Notebook on a minibinder for a winged helix-turn-helix protein

The target was a winged helix-turn-helix domain-containing protein from Hyphomicrobiales.

Target sequence: MSNTVSMLAALKWLRNRNGDGVFDRNHVLTAAGERAPIMRSTWSKLEKAGLVEFYLNRRRLRVTADGLAIDLAKISESEPA

Starting binder, 64 residues: SALAAALEAIARMDLTPKEKRIYRRLKRNGPASESDIEALLDRIMRRRAAGGEGGEEEEEEEED

In silico complex, binder last:
């Protein structure tokens, strides 16, 4: 039950890949040429928390200033639980 | 632990005075349980989601 852990791992994943990505036809985010192994609902939760934002007709996603300010040094982008 | 790492990351964000009091209590006391850590994290994230202007509307089945 680590909703926040999953959210921060996803945030770190995107921050490590330019902080900006584009959704494909299957609604999977690609950033820096890599498809995110991250569910769409996780991105929505991050957006509700103000840590990412959708733009360009919700086709693209970028990290907000708040999302960039979080210290994620101890967070793994691979979430075991 | 992953929860402890998440707490430290979130504790550096803008916390309300109530959230800061809860955080300080968890740090002062002896061993903080993982459920106490998760409860604080959930409280913070729910506040951010609810406190934004024009929060996203989401239909959810609650009854029946």

All structures and binding outcomes here were computed from predicted interfaces; none has been measured.

Step 1 began from the starting design as the baseline, the name used throughout for the best design so far, on which each new pair of edits was made. The edits were arginine 12 to glutamine, near the end of the binder's first helix, and glutamic acid 38 to aspartic acid, in its third helix. Arg12 had only grazed the target's Asp71, and Glu38 had only grazed the target's Ser2. On the matter of these two edits, binding was predicted to improve, and both were carried forward. In the model, Gln12 packed against the target's Ile70 and Asp71 and hydrogen-bonded to the backbone of Asp71. Asp38 hydrogen-bonded to the target's Ser2 and Thr4 and to the backbone of Asn3 and Thr4. A likely reason is that both new side chains were polar and short enough to settle into close hydrogen bonds, though the pair was not separated.

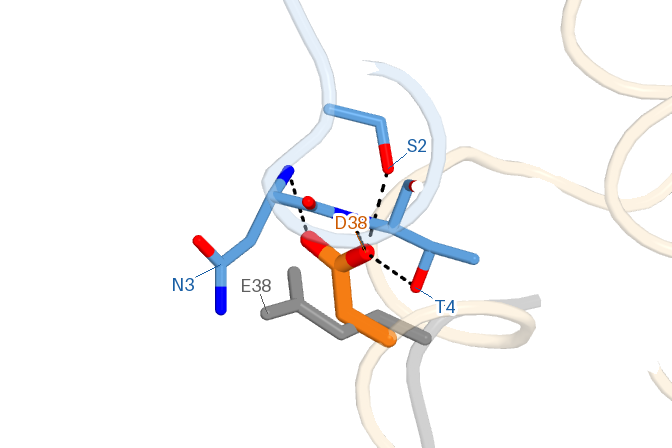
Glutamic acid 38 to aspartic acid, with the old side chain in gray, the new one in orange and the target's Ser2, Asn3 and Thr4 in blue; the old binder is laid onto the new pose. Throughout, dashed lines are the polar contacts of just the one model drawn; the text follows the consensus of the predictions, so the two can differ.

Step 2 paired alanine 2 to leucine with alanine 5 to tyrosine, both in the first helix. Ala2 had packed on the target's Val5, and Ala5 on the target's Lys74 and Ile75. One would expect the doubly edited variant, compared with the baseline, to bind the target about as tightly, so the baseline stayed as it was. Leu2 kept Val5 and added the target's Glu79, while Tyr5 kept Lys74 but lost Ile75. Perhaps the extra bulk gained little because part of it lay against charged groups.

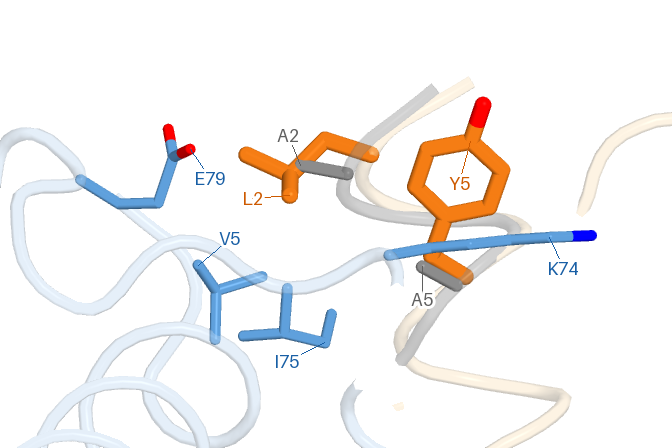
Alanine 2 to leucine and alanine 5 to tyrosine, near the target's Val5, Lys74, Ile75 and Glu79.

Step 3 paired alanine 6 to lysine, in the first helix, with leucine 41 to asparagine, in the third. Ala6 had lightly touched the target's Thr4, Val5, Leu8 and Ile75; Leu41 had packed on the target's Thr4 and Met7. In the event of these edits, predicted affinity for the target would probably decrease, and by a wide margin. The baseline was kept. The model gave no trustworthy placement for either new side chain, so their contacts cannot be read. A plausible reason is that a charge and a polar amide had replaced nonpolar groups beside a largely greasy surface.

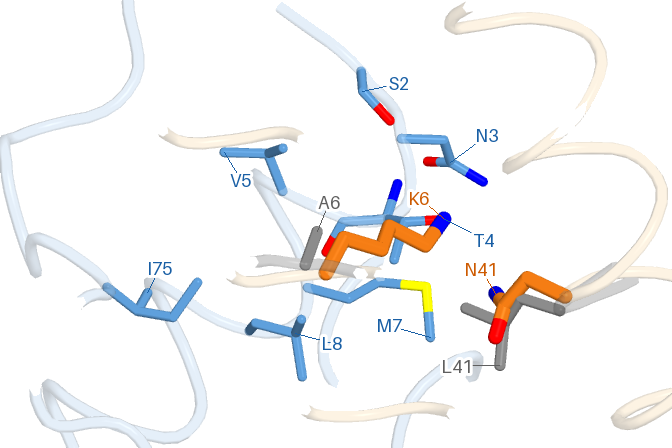
Leucine 41 to asparagine and alanine 6 to lysine, near the target's Thr4, Val5, Met7, Leu8 and Ile75, with the variant laid onto the earlier design's pose.

Step 4 paired leucine 3 to alanine with alanine 9 to serine, both in the first helix. Leu3 had made slight contact with the target's Ser2 and Val5, and Ala9 had packed on the target's Leu8. For this variant, the modelled interface with the target bound far worse, and the baseline stood. Ser9 hydrogen-bonded to the backbone of the target's Asp71 and packed on Ile75, but its contact with Leu8 was gone; Ala3 kept only a light touch on Val5. The new hydrogen bond evidently did not compensate in the prediction, perhaps because nonpolar contact had been given up.

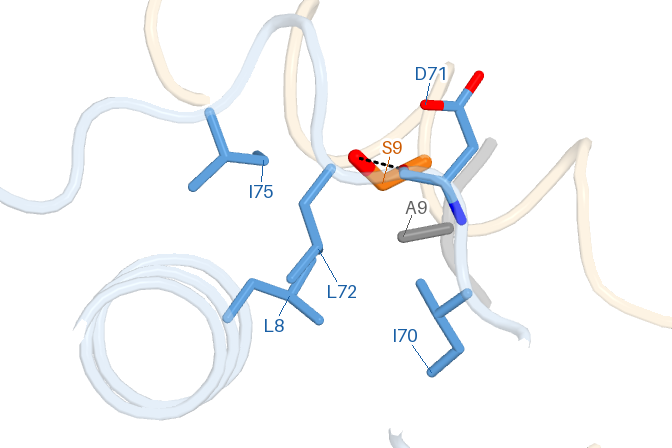
Alanine 9 to serine, near the target's Leu8, Ile70, Asp71, Leu72 and Ile75.

Step 5 paired glutamine 12 to methionine, in the first helix, with glutamic acid 34 to histidine, in the third. Gln12 had packed on the target's Ile70 and Asp71 and bonded to the backbone of Asp71; Glu34 had packed on the target's Ser2. With both edits applied, binding to the target was presumably much reduced, by the computed estimate, and neither was kept. Met12 only skimmed the target's Ala69, Ile70 and Asp71, while His34 still packed on Ser2. The likelier loss was at position 12, where methionine's nonpolar side chain could not replace glutamine's hydrogen bond.

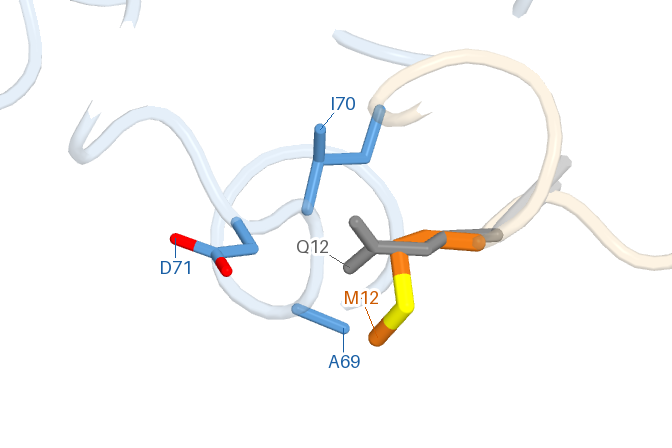
Glutamine 12 to methionine, near the target's Ala69, Ile70 and Asp71.

Step 6 paired alanine 9 to leucine, in the first helix, with isoleucine 37 to histidine, in the third. Ala9 had packed on the target's Leu8, and Ile37 on the target's Thr4. On the matter of this pair, binding was predicted to suffer badly, and the baseline was unchanged. Neither new side chain was placed reliably. Leucine may have been too large for the space alanine filled, but the histidine edit could equally have been to blame.

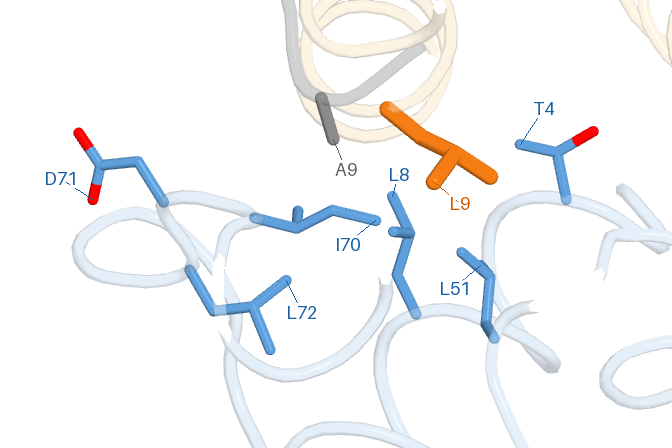
Alanine 9 to leucine, near the target's Thr4, Leu8, Leu51, Ile70, Asp71 and Leu72.

Step 7 paired alanine 5 to tryptophan, in the first helix, with isoleucine 37 to valine, in the third. Ala5 had packed on the target's Lys74 and Ile75, and Ile37 on the target's Thr4. One would expect this variant, compared with the baseline, to bind the target more tightly, and it became the new baseline. Trp5 packed on Lys74 without Ile75, and Val37 kept Thr4. Nearby, the binder's Ala6 now packed on the target's Val5 and Asp38 on Ser2, while Ala2 loosened from Val5. A broad aromatic ring can lie well against a lysine, which may have helped, but the two edits were not tested apart.

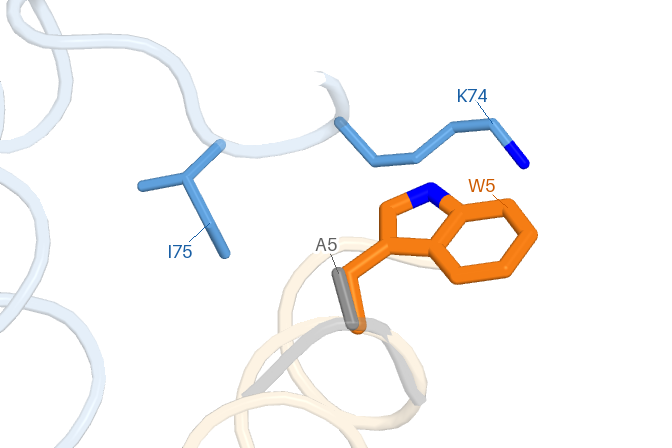
Alanine 5 to tryptophan, near the target's Lys74 and Ile75.

Step 8 paired alanine 2 to glycine, in the first helix, with methionine 45 to phenylalanine, in the third. Ala2 had lightly touched the target's Val5, and Met45 had packed on the target's Lys48 and Ala49. In the event of these edits, computed affinity for the target would probably decrease sharply, and the baseline remained. No dependable position emerged for either residue. Phenylalanine is stiffer than methionine and may not have followed the same surface, though glycine's flexibility in a helix is another candidate.

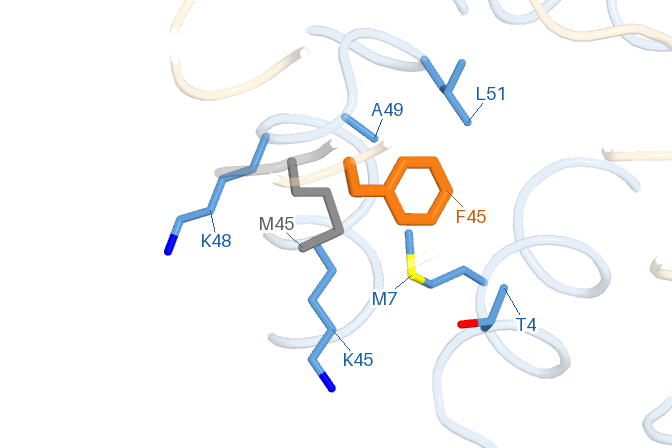
Methionine 45 to phenylalanine, near the target's Thr4, Met7, Lys45, Lys48, Ala49 and Leu51.

Step 9 paired glutamic acid 34 to aspartic acid with arginine 48 to glycine, both in the third helix. Glu34 had packed on the target's Met1 and Ser2; Arg48 had packed on the target's Ala49 and hydrogen-bonded to its backbone. For this variant, the interface with the target was predicted to bind far worse, and the baseline held. The new contacts could not be resolved. Glycine has no side chain with which to replace arginine's contacts, a likely part of the loss.

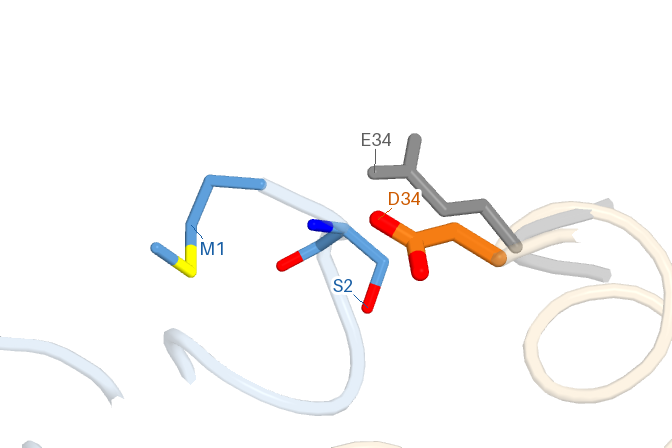
Glutamic acid 34 to aspartic acid, near the target's Met1 and Ser2.

Step 10 paired tryptophan 5 to alanine, in the first helix, with alanine 39 to serine, in the third. Trp5 had packed on the target's Lys74; Ala39 had no lasting contact with the target. With these edits applied, predicted binding to the target was presumably reduced, plainly though not drastically, and the baseline was retained. Ala5 still packed on Lys74, and Ser39 still met nothing. The smaller side chain covers less of the lysine, which may explain the drop, although the listed contacts barely differ.

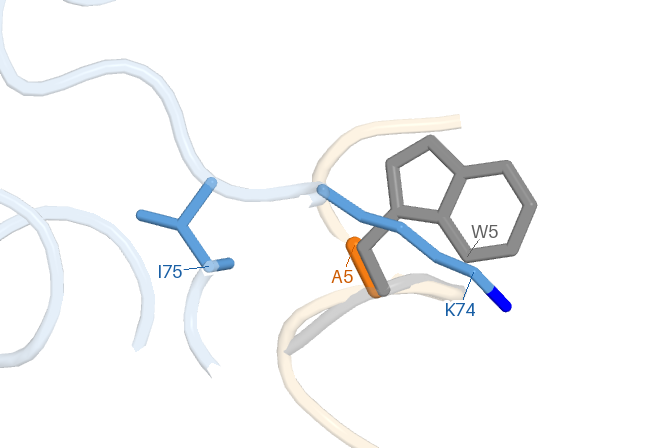
Tryptophan 5 to alanine, near the target's Lys74 and Ile75.

Step 11 paired valine 37 to alanine with aspartic acid 38 to glutamic acid, neighbors in the third helix. Val37 had packed on the target's Thr4. Asp38 had bonded to the target's Ser2 and Thr4 and to the backbone of Asn3 and Thr4. On the matter of this pair, binding was predicted to suffer severely, and the baseline stayed. Neither residue was positioned with confidence. The longer acid at 38 may have fitted the close hydrogen bonds poorly, in keeping with step 1, but the trimmed valine could also have contributed.

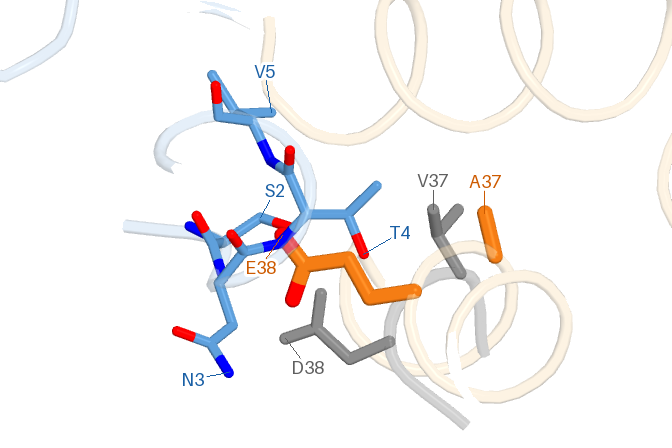
Aspartic acid 38 to glutamic acid and valine 37 to alanine, near the target's Ser2, Asn3, Thr4 and Val5, with the variant laid onto the earlier design's pose.

Step 12 paired leucine 3 to phenylalanine with alanine 9 to aspartic acid, both in the first helix. Leu3 had grazed the target's Ser2 and Val5, and Ala9 had packed on the target's Leu8. One would expect this variant, compared with the baseline, to bind the target much more weakly by prediction; the baseline went on unchanged. The model left both new side chains uncertain. A negative charge facing a leucine is a probable cause, with the bulkier ring at position 3 not ruled out.

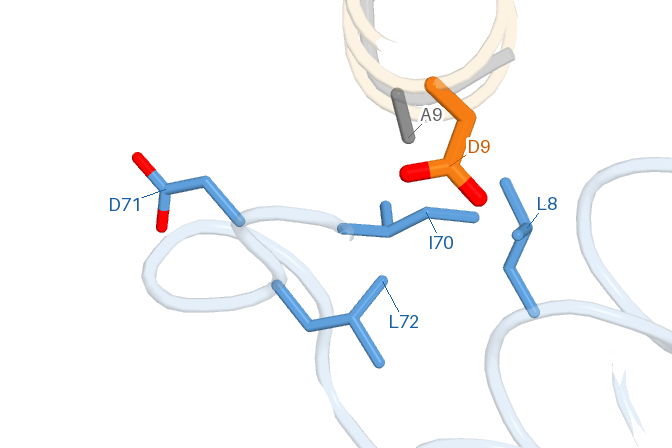
Alanine 9 to aspartic acid, near the target's Leu8, Ile70, Asp71 and Leu72, with the variant laid onto the earlier design's pose.

Step 13 changed two leucines to lysine: leucine 3 in the first helix and leucine 41 in the third. Leu3 had touched the target's Ser2 and Val5 lightly, while Leu41 had packed on the target's Thr4 and Met7. In the event of both edits, modelled affinity for the target would probably fall a long way, and neither was adopted. The lysines had no reliable pose. Placing charges where nonpolar side chains had met Val5 and Met7 is the likely reason.

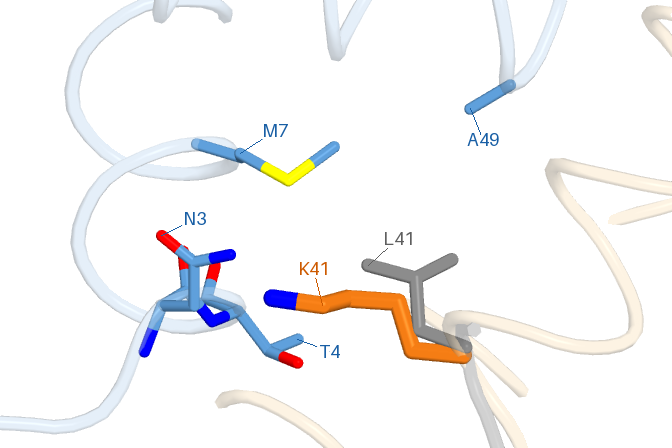
Leucine 41 to lysine, near the target's Asn3, Thr4, Met7 and Ala49, with the variant laid onto the earlier design's pose.

Step 14 paired tryptophan 5 to histidine, in the first helix, with aspartic acid 38 to arginine, in the third. Trp5 had packed on the target's Lys74, and Asp38 had held its hydrogen bonds to the target's Ser2, Asn3 and Thr4. For this variant, the predicted interface with the target bound far worse, and the baseline was kept. Neither replacement settled in the model. Arginine reverses the charge at 38 and is much larger, so it probably could not keep the aspartate's bonds.

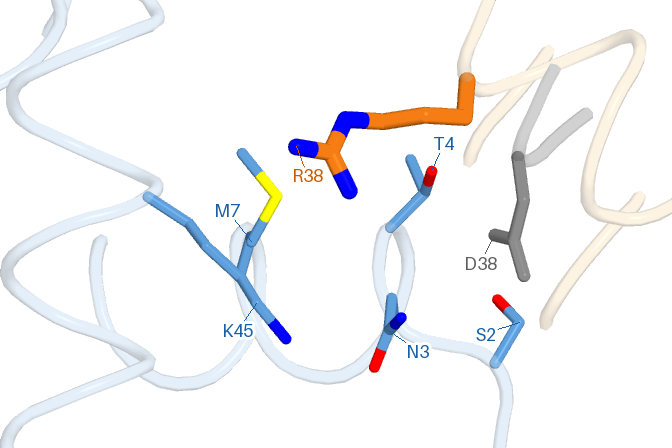
Aspartic acid 38 to arginine, near the target's Ser2, Asn3, Thr4, Met7 and Lys45.

Step 15 paired aspartic acid 14 to proline, in the loop after the first helix, with leucine 41 to methionine, in the third helix. Asp14 had no steady contact with the target, and Leu41 had packed on the target's Thr4 and Met7. With these edits applied, binding to the target was presumably enhanced, according to the prediction, and both entered the new baseline. Pro14 packed on the target's Asp66, and Met41 kept Thr4 and Met7. Elsewhere, the binder's Ala6 lost its packing on Val5, and Arg48 its bond to the backbone of Ala49. Removing a negative charge beside Asp66 may have helped, though the share of each edit is unknown.

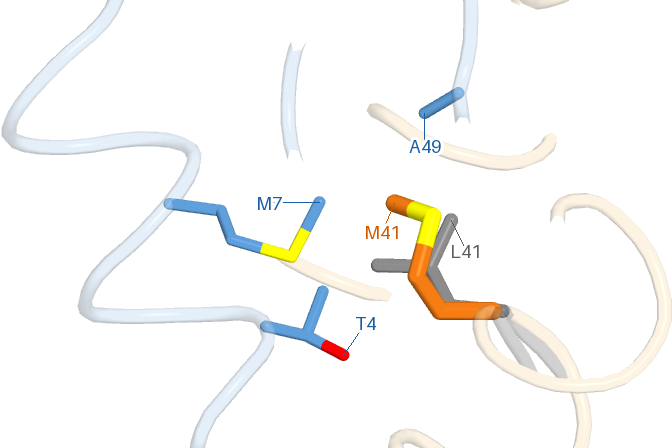
Leucine 41 to methionine, near the target's Thr4, Met7 and Ala49.

Step 16 paired leucine 3 to arginine with alanine 9 to glycine, both in the first helix. Leu3 had lightly touched the target's Ser2 and Val5, and Ala9 had packed on the target's Leu8. On the matter of this pair, binding was predicted to suffer heavily, and the baseline did not change. Arg3 found no lasting contact, and Gly9 only brushed the target's Leu8 and Ile70. Trp5 gained Ile75, but Met41 lost Thr4. The missing nonpolar contact at positions 3 and 9 is the simplest explanation.

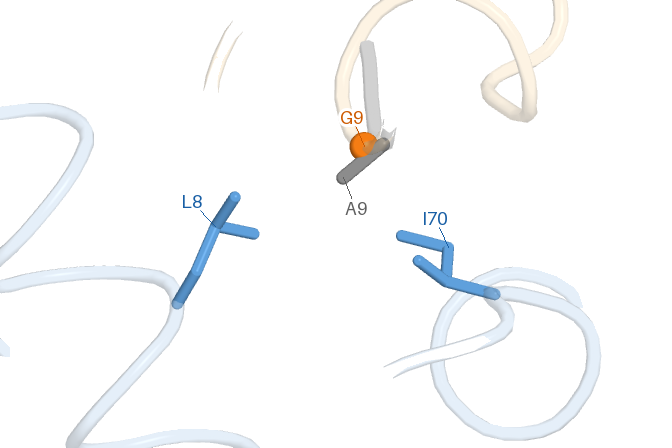
Alanine 9 to glycine, near the target's Leu8 and Ile70.

Step 17 paired tryptophan 5 to alanine, in the first helix, with glycine 55 to glutamic acid, in the tail. Trp5 had packed on the target's Lys74; Gly55 had touched nothing steadily. One would expect this variant, compared with the baseline, to bind the target about as tightly by prediction, so the baseline remained. Ala5 packed on both Lys74 and Ile75, and Glu55 still met nothing. The added Ile75 contact may have offset the lost ring, which makes the case for tryptophan weaker than step 10 suggested.

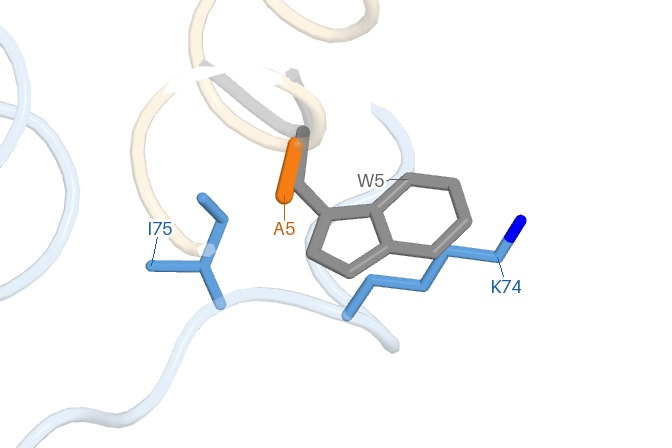
Tryptophan 5 to alanine, near the target's Lys74 and Ile75.

Step 18 changed two methionines to tyrosine: methionine 13, in the loop after the first helix, and methionine 41, in the third helix. Met13 had packed on the target's Ala49 and Leu51, and Met41 on the target's Thr4 and Met7. In the event of these edits, predicted affinity for the target would probably decrease greatly, and the baseline was left alone. No firm pose came out for either tyrosine. Rigid rings may not have fitted where flexible methionines had, but which site mattered more is unknown.

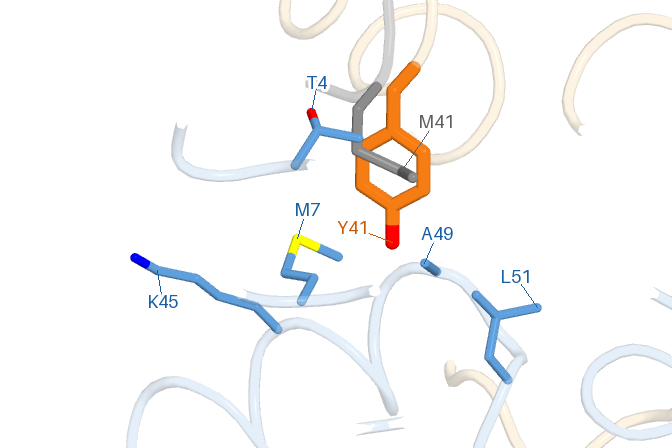
Methionine 41 to tyrosine, near the target's Thr4, Met7, Lys45, Ala49 and Leu51, with the variant laid onto the earlier design's pose.

Step 19 paired alanine 6 to arginine with alanine 9 to tyrosine, both in the first helix. Ala6 had skimmed the target's Thr4, Val5, Leu8 and Ile75, and Ala9 had packed on the target's Leu8. For this variant, the modelled interface with the target bound far worse, and the baseline stood. Both side chains were left unresolved. Two large residues had replaced two small ones on a closely packed helix face, so crowding is the likely reason.

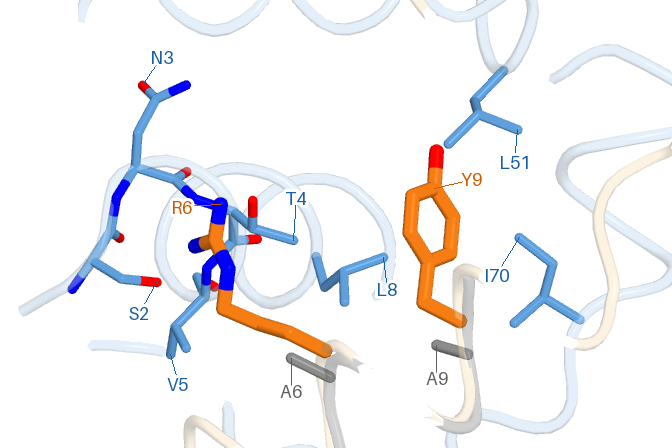
Alanine 9 to tyrosine and alanine 6 to arginine, near the target's Val5, Leu8, Leu51 and Ile70, with the variant laid onto the earlier design's pose.

The best design overall was therefore the baseline set in step 15, predicted to bind far better than the starting design. It carried Trp5, Gln12, Pro14, Val37, Asp38 and Met41.

Final binder: SALAWALEAIAQMPLTPKEKRIYRRLKRNGPASESDVDALMDRIMRRRAAGGEGGEEEEEEEED

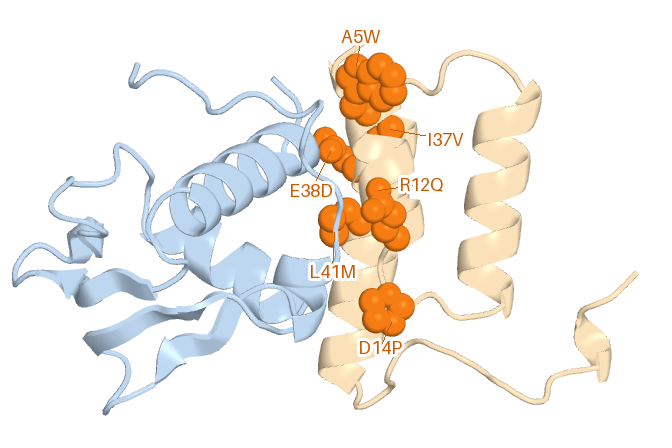
The whole final complex, with the target in pale blue, the binder in pale orange and the side chains that differ from the start as orange spheres.

For this target, the predictions favor a binder whose first and third helices bring small or flexible nonpolar side chains to the target's Thr4, Val5, Met7 and Leu8, with a few exact polar contacts at the edges. Position 9 should stay alanine: serine, leucine, aspartic acid, glycine and tyrosine all coincided with large predicted losses, though always beside another edit. Alanine at 6 and leucine at 3 look similarly worth keeping, with the same doubt. Position 41 suits methionine or leucine against Thr4 and Met7, and asparagine, lysine and tyrosine are best avoided. Valine or isoleucine suits 37, next to Thr4.

Among polar positions, aspartic acid at 38 has the strongest support, bonding to the target's Ser2, Asn3 and Thr4, and glutamine at 12 suits the backbone of Asp71. Glutamic acid at 34, arginine at 48 and the methionines at 13 and 45 are sensible to retain, since each change there accompanied a large predicted loss, but none was tested alone. Proline at 14 came with a gain it shared with Met41. Tryptophan at 5 is optional: returning it to alanine was predicted to hurt once and to make little difference once. Above all, the predictions advise against putting charge or excess bulk on the helix faces that meet the target's nonpolar residues.